# Nanobody variants against a gammaproteobacterial DUF3718 protein

The target is a DUF3718 domain-containing protein from Gammaproteobacteria.

Target sequence: MKFFASILASFLVVMTLSYSPAVKSADVGALLAGICDNVAADNKGRFRKKLKEAGVKLRDIYDGISCGGQNLVRHAIKTGSAKTGAYIVKRMPASHFAGSGDAEWATGNGFADSPIVTAIAER

Starting nanobody, numbered sequentially along the chain: AVQLQASGGGFVQPGGSLRLSCAASGFTSPIFLMGWFRQAPGKEREFVSAIIMKSGIAYYADSVKGRFTISRDNSKNTVYLQMNSLRAEDTATYYCAALQKFTDYNADDLDYWGQGTQVTVSS

A model of the two together, with the target as the first chain:
């Protein structure tokens, strides 16, 4: 009788541990998962698709995203992602770039010839 | 110090309503996203709802969609969860959580978690 009670208690502990498949908080994070990699790969199509699936406008989330310590446009400049970077510049308000320091940052870091810097200047 | 203070839990009969609040303090930069998770005894923590603080765009788990509404007040760094048509299966500790910045390296978990507030739905 005591031996069966100990076995049942041990079984219950094992059952609770066994029934803990990860329900990751990343269900929210999955909405924007891979956004930094899609920019780095210059994959405009996947970048746009992730925004659409998340139901967000770029301007509403831009300030909340960091890729390797950089904002999105600097990330695109650093990775040479000319198509996605130009898209980012176009989809942000022109006023965003006034005083942002992004073009100055790019020039100071050796990216003066980036077509994305040109796109920022043309806004 | 960063703190998330959840409140508004209690006992309620099936079909009843509760409103949870979560106040964030100690943040030095804007919060990107706040949300609610819940955990019943012996179960994994699960996603309930989240809101992008800037845009007000909200996300819901399928199990609560149409019954729960998340909202925010950016002037107070506070989110609310209106829970209607409550069921026994909604019984759990409800945790508020916050993400200050979305990055590739923290997509699996949120940066900050509150202590939780108990919701008990019982006839």
């Amino acid at each position: 009788m005591k031996f069966f009670a100990s076995i049942l208690a041990s079984f219950l502990v094992v059952m609770t541990l066994s029934y803990s498949p990860a329900v990751k908080s990343a269900d929210v994070g999955a909405l924007l998962a891979g956004i930094c990699d899609n920019v780095a790969a210059d994959n405009k199509g996947r970048f746009r698709k992730k925004l659409k699936e998340a139901g967000v406008k770029l301007r509403d989330i831009y300030d909340g995203i960091s890729c390797g310590g950089q904002n999105l446009v600097r990330h695109a400049i650093k990775t040479g992602s000319a198509k996605t970077g130009a898209y980012i510049v176009k989809r942000m308000p022109a006023s965003h770039f006034a005083g942002s320091g992004d073009a100055e940052w790019a020039t100071g870091n050796g990216f003066a010839d980036s077509p994305i810097v040109t796109a920022i200047a043309e806004r | 110090a960063v703190q998330l203070q959840a409140s508004g839990g209690g006992f309620v009969q099936p079909g009843g309503s509760l409103r949870l609040s979560c106040a964030a303090s100690g943040f030095t930069s804007p919060i990107f996203l706040m949300g609610w998770f819940r955990q019943a005894p012996g179960k994994e923590r699960e996603f309930v709802s989240a809101i992008i603080m800037k845009s007000g765009i909200a996300y819901y788990a399928d199990s609560v969609k149409g019954r729960f509404t998340i909202s925010r007040d950016n002037s107070k760094n506070t989110v609310y969860l209106q829970m209607n048509s409550l069921r026994a299966e909604d019984t759990a500790t409800y945790y508020c959580a916050a993400l200050q910045k979305f990055t590739d390296y923290n997509a699996d978990d949120l940066d900050y978690w509150g202590q939780g507030t108990q919701v008990t739905v019982s006839s």

Every structure described here, and every gain, loss or neutral effect, is computed rather than measured.

## 1. F102L and T103Y

The first mutant makes two neighbouring changes in the binder's CDR3, F102L and T103Y. F102 lies against target residues G29, L32 and I35 and forms backbone hydrogen bonds with G64 and S66, while T103 only grazes S66.

The mutant is a poorer predicted binder than the starting design, which remains the running best. It cannot be placed reliably on the target, so its contacts are unknown. Leucine may fill the space less well than the ring, or tyrosine may be too bulky beside it.

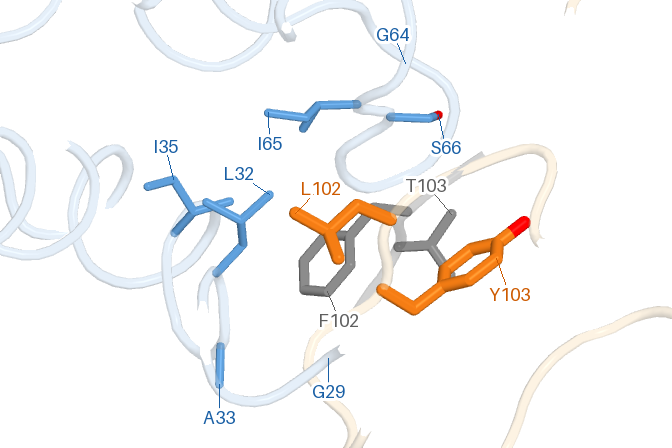
F102L and T103Y laid onto the earlier pose near target G29, L32, I35, G64 and S66, with old side chains gray, new ones orange and target residues blue. In every panel, a dashed line is a polar contact in that particular model; the text follows the consensus of the predictions, so the two can differ.

## 2. I57T

In CDR2, I57T replaces an isoleucine that rests on target V56 with a smaller residue bearing a hydroxyl group.

Predicted affinity increases greatly, and this mutant becomes the running best. T57 still meets V56, while binder F102 loses its contact with target G29. These contacts do not explain so large a gain. Possibly the site is partly exposed, suiting a side chain that can offer a methyl group to the valine and a hydroxyl to water.

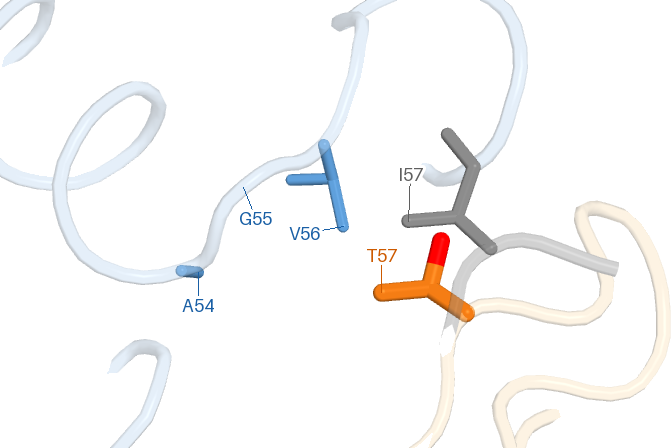
I57T beside target A54, G55 and V56.

## 3. I52V and Y105F

I52V shortens a CDR2 side chain that touches target I61. It is paired with Y105F, which removes the hydroxyl from a CDR3 residue with no lasting target contact.

The pair is predicted to bind far worse than the running best, and no dependable model of the complex emerges. Looser hydrophobic packing at I61 is one plausible cause, but Y105 might also help to shape CDR3, and the two effects cannot be separated.

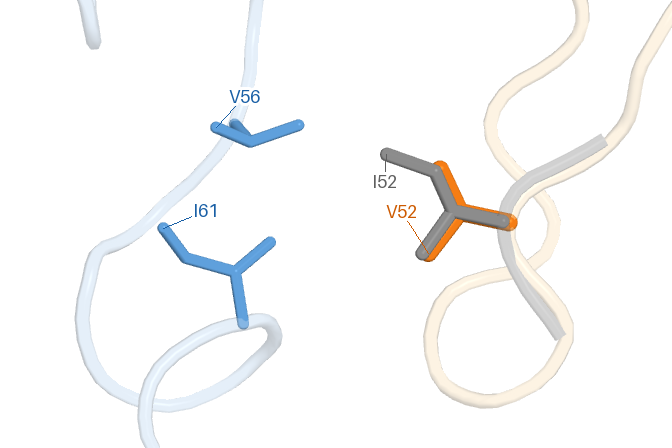
I52V laid onto the earlier pose, with target V56 and I61.

## 4. K54Q

Binder K54, in CDR2, hydrogen-bonds to the backbone of target R59 and lies against D60. K54Q exchanges its positive charge for a neutral amide.

This change is predicted to destabilize the complex severely, leaving the binder's position uncertain. Because target D60 and D63 make this patch acidic, the likely explanation is that a shorter, uncharged side chain complements it poorly.

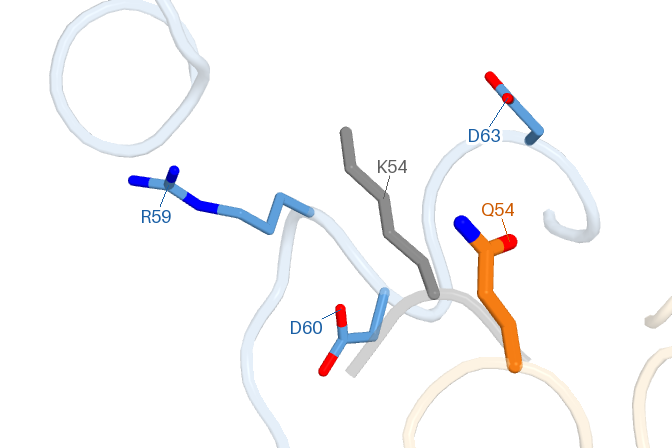
K54Q with target R59, D60 and D63.

## 5. L33E and Y105N

L33E puts an acid in place of a CDR1 leucine that contacts target V28. Alongside it, Y105N removes a CDR3 ring that has no steady partner on the target.

Predicted affinity decreases sharply, and the model settles on no clear arrangement. Burying a carboxylate against valine would be costly and could account for the result, although the loss of Y105 may contribute too.

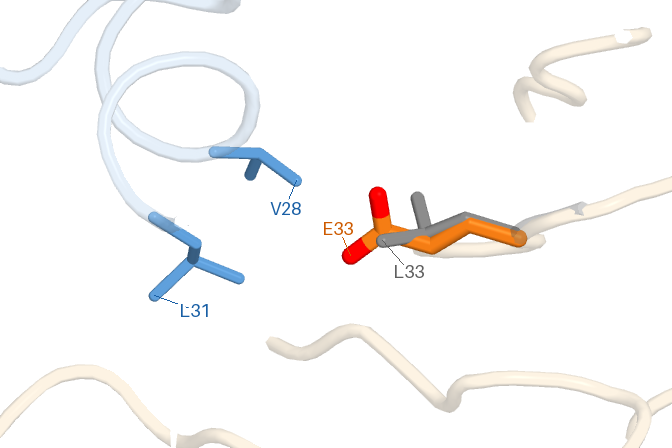
L33E laid onto the earlier pose, near target V28 and L31.

## 6. K54V and Y59H

K54V and Y59H both fall in CDR2. K54 engages target D60 and the backbone of R59, while binder Y59 leans on target L31 and hydrogen-bonds to the backbone of A54.

The result is a much poorer predicted binder, whose contacts cannot be assigned with confidence. Valine, like glutamine, lacks the charge that seems to matter at position 54. Histidine is also shorter than tyrosine and may fail to reach A54, so either change could be responsible.

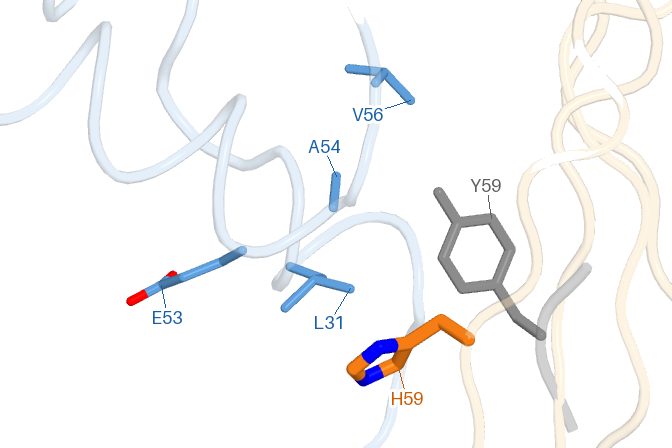
Y59H among target L31, E53, A54 and V56.

## 7. L110H

Near the end of CDR3, L110 just brushes target S25. L110H gives this position a polar ring.

The change is predicted to be harmless but brings no clear gain, so it is not kept. H110 has no stable target contact, and the binder shifts. Its framework residue F37 meets target F3 and I7, and its F47 meets target F11, while binder L33, T57 and Y59 lose their packing with V28, V56 and L31, respectively. These gains and losses may roughly cancel.

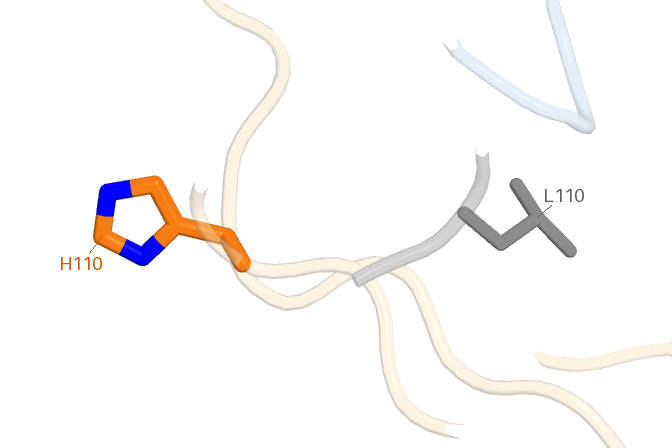
L110H, with the old binder laid onto the new pose and no target residue near enough to draw.

## 8. L110I

L110I replaces the same leucine, at the edge of target S25, with an isomer that branches closer to the backbone.

This mutant is predicted to bind worse. I110 makes no persistent contact with the target. As the binder moves, its Y59 gains target V28 and its F102 gains G29, but its I52 parts from I61 and its K101 from I65. Branching at the beta carbon may alter how the base of CDR3 sits, affecting the interface indirectly.

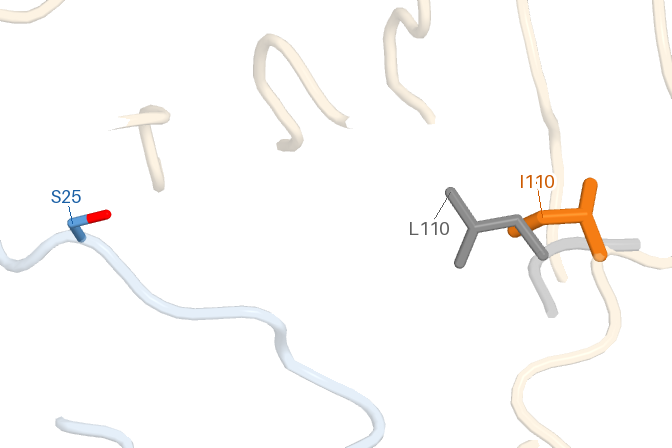
L110I next to target S25.

## 9. Y59R and F102R

Two aromatic residues become arginines through Y59R in CDR2 and F102R in CDR3. Y59 contacts target L31 and the A54 backbone. F102 sits on target L32 and I35, with its backbone bonded to G64 and S66.

Together the changes are predicted to be very harmful, and no trustworthy binding geometry is found. Both rings face nonpolar side chains of a target helix, which probably accommodate charged groups badly, although the cost of each change is unknown.

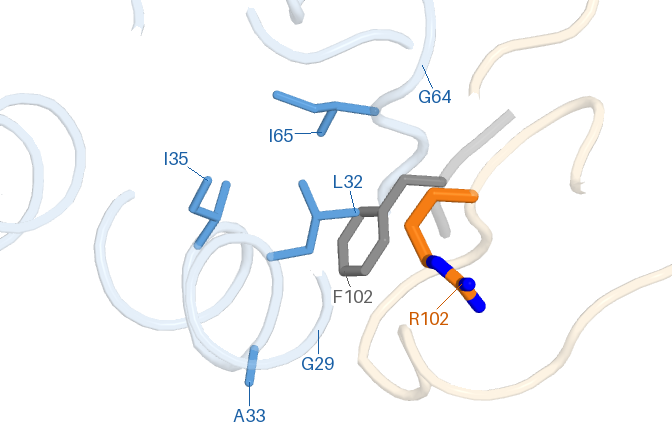
F102R with target G29, L32, I35, G64 and I65.

## 10. T103Y

T103Y now appears alone. In the running best, this CDR3 threonine sits against target S66.

A large decrease in predicted affinity follows. Y103 still touches S66, but the binder is repositioned, so that its F102 gains target G29 and its I52 loses target I61. The larger ring may be hard to fit without disturbing the rest of the interface, which also cautions against blaming F102L alone for the first mutant's result.

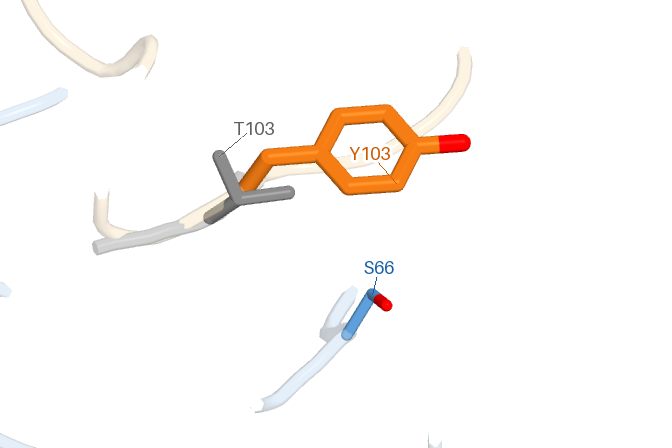
T103Y beside target S66.

## 11. F102V

F102V places a small, branched hydrophobic residue where the CDR3 phenylalanine covers target L32 and I35 and pairs its backbone with G64 and S66.

The mutant is predicted to bind far worse. V102 keeps the backbone hydrogen bonds and the L32 contact but no longer reaches I35. In the shifted complex, binder K101 loses its packing with target I65 and S66, while binder Y59 gains V28. Backbone pairing is apparently not enough without a large side chain to cover the helix.

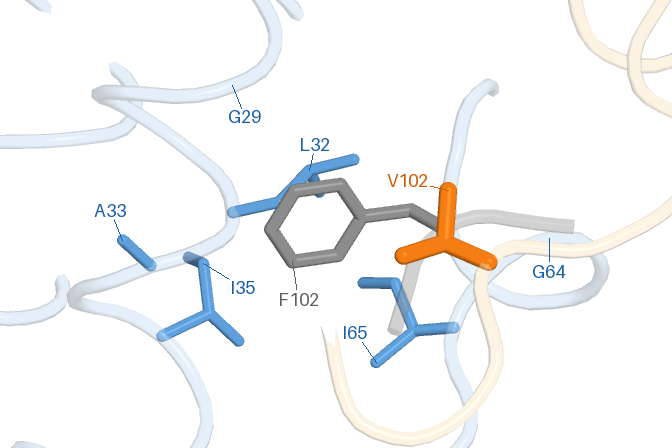
F102V facing target G29, L32, I35 and G64.

## 12. F32Y

In CDR1, F32 nestles among target L32, I61 and G64. F32Y adds only a hydroxyl to the tip of its ring.

The addition is predicted to destabilize the complex greatly, and the new contacts cannot be established. The surrounding surface is largely nonpolar, so the hydroxyl may lack either room or a hydrogen-bonding partner.

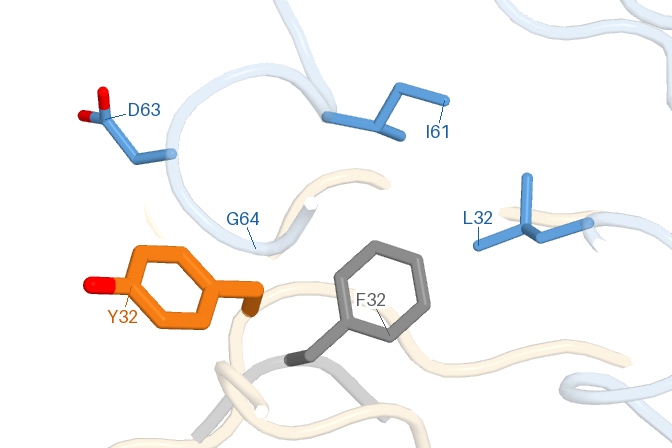
F32Y among target L32, I61, D63 and G64.

## 13. T57V and L110V

T57V swaps hydroxyl for methyl on the CDR2 residue that meets target V56. L110V shortens the CDR3 leucine that skims target S25.

Predicted affinity decreases. V57 retains V56, and V110 has no steady partner. The binder shifts, bringing Y59 onto target V28 and F102 onto G29, while I52 loses target I61 and K101 loses I65 and S66. The resemblance to L110I suggests a cost of beta branching at position 110, though the missing hydroxyl at 57 may also count.

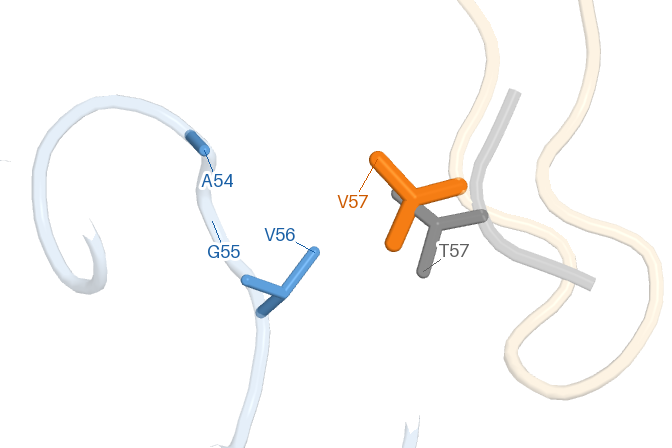
T57V with target A54, G55 and V56.

## 14. S55N

S55 is a small CDR2 residue lying against target D60. S55N replaces its hydroxyl with a larger amide group.

This mutant is a far poorer predicted binder. N55 still contacts D60, but the complex rearranges and binder K101 separates from target I65. The contacts alone do little to explain the size of the loss; space beside D60 may be too tight for asparagine.

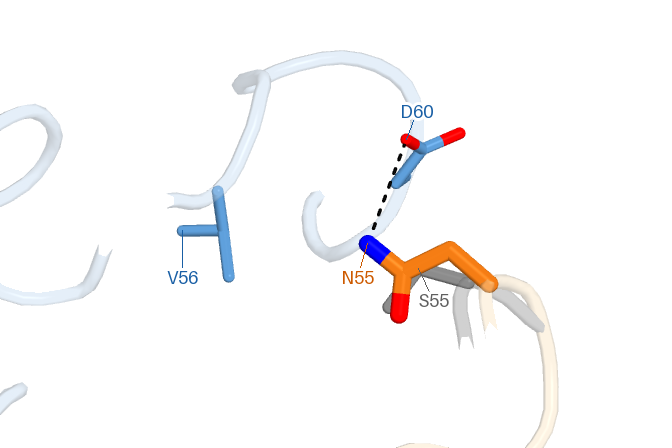
S55N near target V56 and D60, with the old binder laid onto the new pose.

## 15. T57M

T57M substitutes a long, flexible side chain for the CDR2 threonine that touches target V56.

The change is predicted to be harmful. M57 keeps the V56 contact, although the binder's placement shifts. Since isoleucine and methionine both reach V56 yet fare worse than threonine, the position seems to prefer a small, partly polar residue. The valine-containing mutant is consistent with that reading.

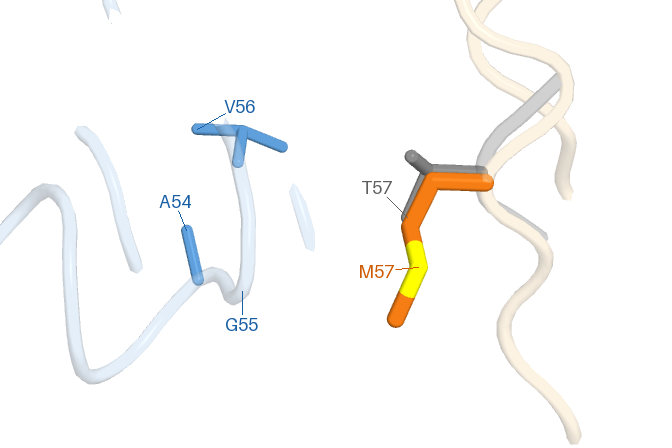
T57M alongside target A54, G55 and V56.

## 16. L110Y

L110Y introduces a large aromatic residue at the CDR3 position where leucine makes glancing contact with target S25.

The mutant is predicted to bind better and becomes the running best, carrying both I57T and L110Y. Y110 itself only grazes target D27. The binder resettles, with its F47 meeting D27, its Y59 meeting V28 and its F102 meeting G29, while I52 and T57 lose target I61 and V56. The benefit is probably indirect. The V28 and G29 contacts also appear in poorer mutants, so the framework contact with D27 is the more distinctive candidate.

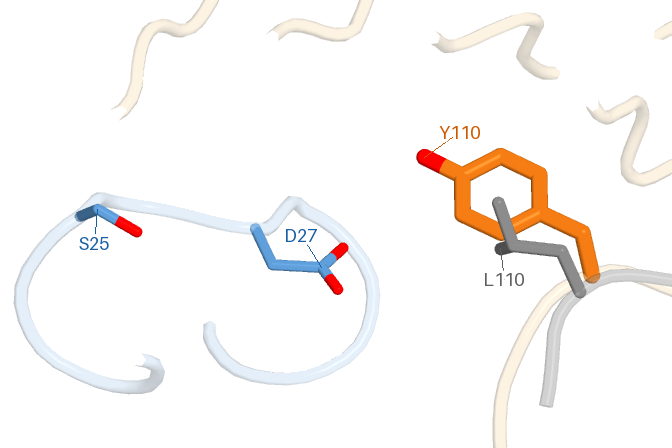
L110Y with target S25 and D27.

## 17. A107P

A107, in CDR3, has no consistent contact with the target. A107P replaces it with a residue whose ring restricts the backbone.

Predicted affinity is essentially unchanged, and the running best keeps its alanine. P107 does come to rest on target G29. The loop appears to tolerate proline, but the added contact may be too small to matter.

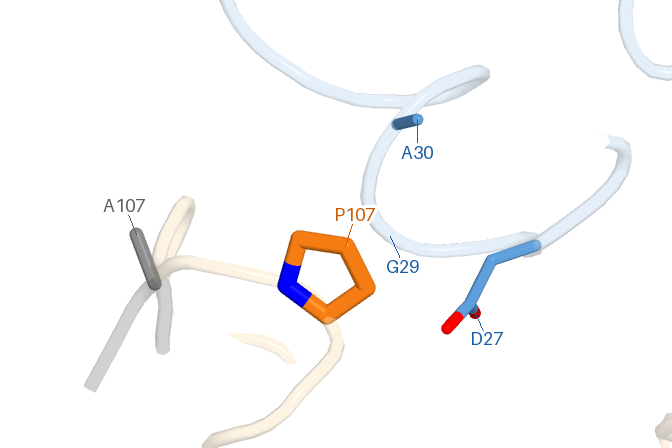
A107P near target D27, G29 and A30, with the old binder laid onto the new pose.

## 18. S55G and Q100L

S55G removes the CDR2 side chain that lies against target D60. Q100L makes a CDR3 residue hydrophobic at a position with no regular target contact.

The pair is predicted to stabilize the complex, and both changes join the running best. G55 only lightly touches D60, and L100 still has no steady partner. Elsewhere, binder T57 regains target V56 and framework K65 reaches target V23. Glycine may relieve crowding or ease the turn of CDR2, which would fit the poor result with asparagine. L100 could instead help from within the binder, so neither change can be credited alone.

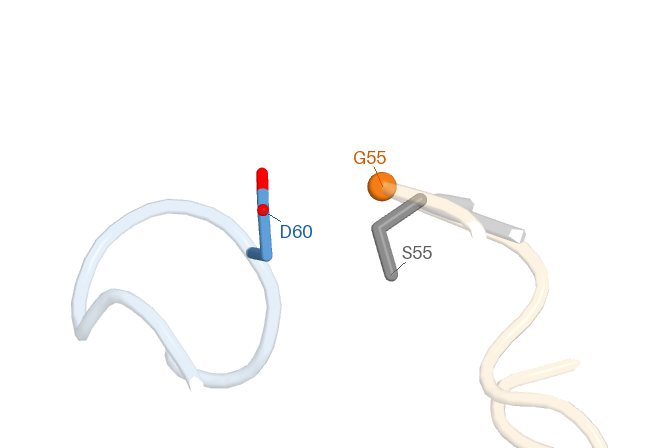
S55G beside target D60.

## The best design and what the target favors

The best design overall combines S55G, I57T, Q100L and L110Y. It is a far better predicted binder than the starting nanobody, and its interface is modelled with confidence.

Final sequence: AVQLQASGGGFVQPGGSLRLSCAASGFTSPIFLMGWFRQAPGKEREFVSAIIMKGGTAYYADSVKGRFTISRDNSKNTVYLQMNSLRAEDTATYYCAALLKFTDYNADDYDYWGQGTQVTVSS

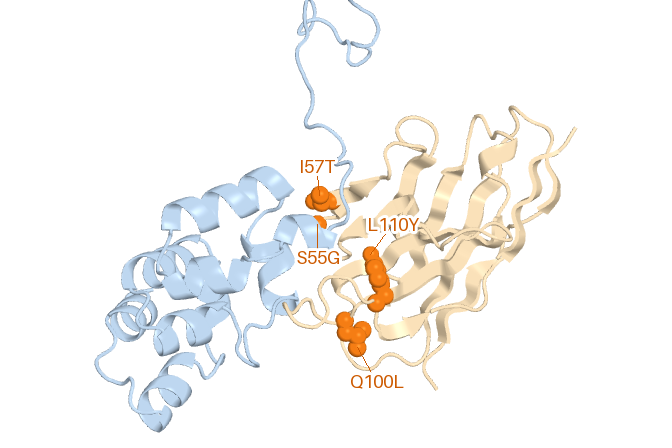
The whole final complex, with the target pale blue, the binder pale orange and the side chains that differ from the start as orange spheres.

The predictions favor a hydrophobic centre built on binder F32, against target L32, I61 and G64, and binder F102, against G29 and L32 with its backbone paired to G64 and S66. Single changes support phenylalanine at both positions. Binder L33 and Y59 extend this surface over target V28, with Y59 also contacting K24, L31 and the A54 backbone. Keeping these two, along with binder I52 and Y105, looks prudent, although that evidence comes only from paired changes.

Around the centre, the predictions favor positively charged K54 beside target D60, a small, partly polar T57 on V56, and a compact T103 on S66. Binder position 55 appears to need a very small residue, with glycine favored in combination with L100, and tyrosine is the best residue tried at 110. Binder K101 and the framework residues F47, Y60 and K65 add contacts whose importance is untested. Also untested is the closeness of binder D104 and D108 to the like-charged target D37 and D27.

The modelled results argue against adding a hydroxyl at binder position 32, shrinking 102, neutralizing 54, enlarging 55 or 103, and placing a wholly nonpolar residue at 57 or a beta-branched one at 110. Less directly, they also discourage charged side chains at 33, 59 and 102, where the target presents a nonpolar helix surface.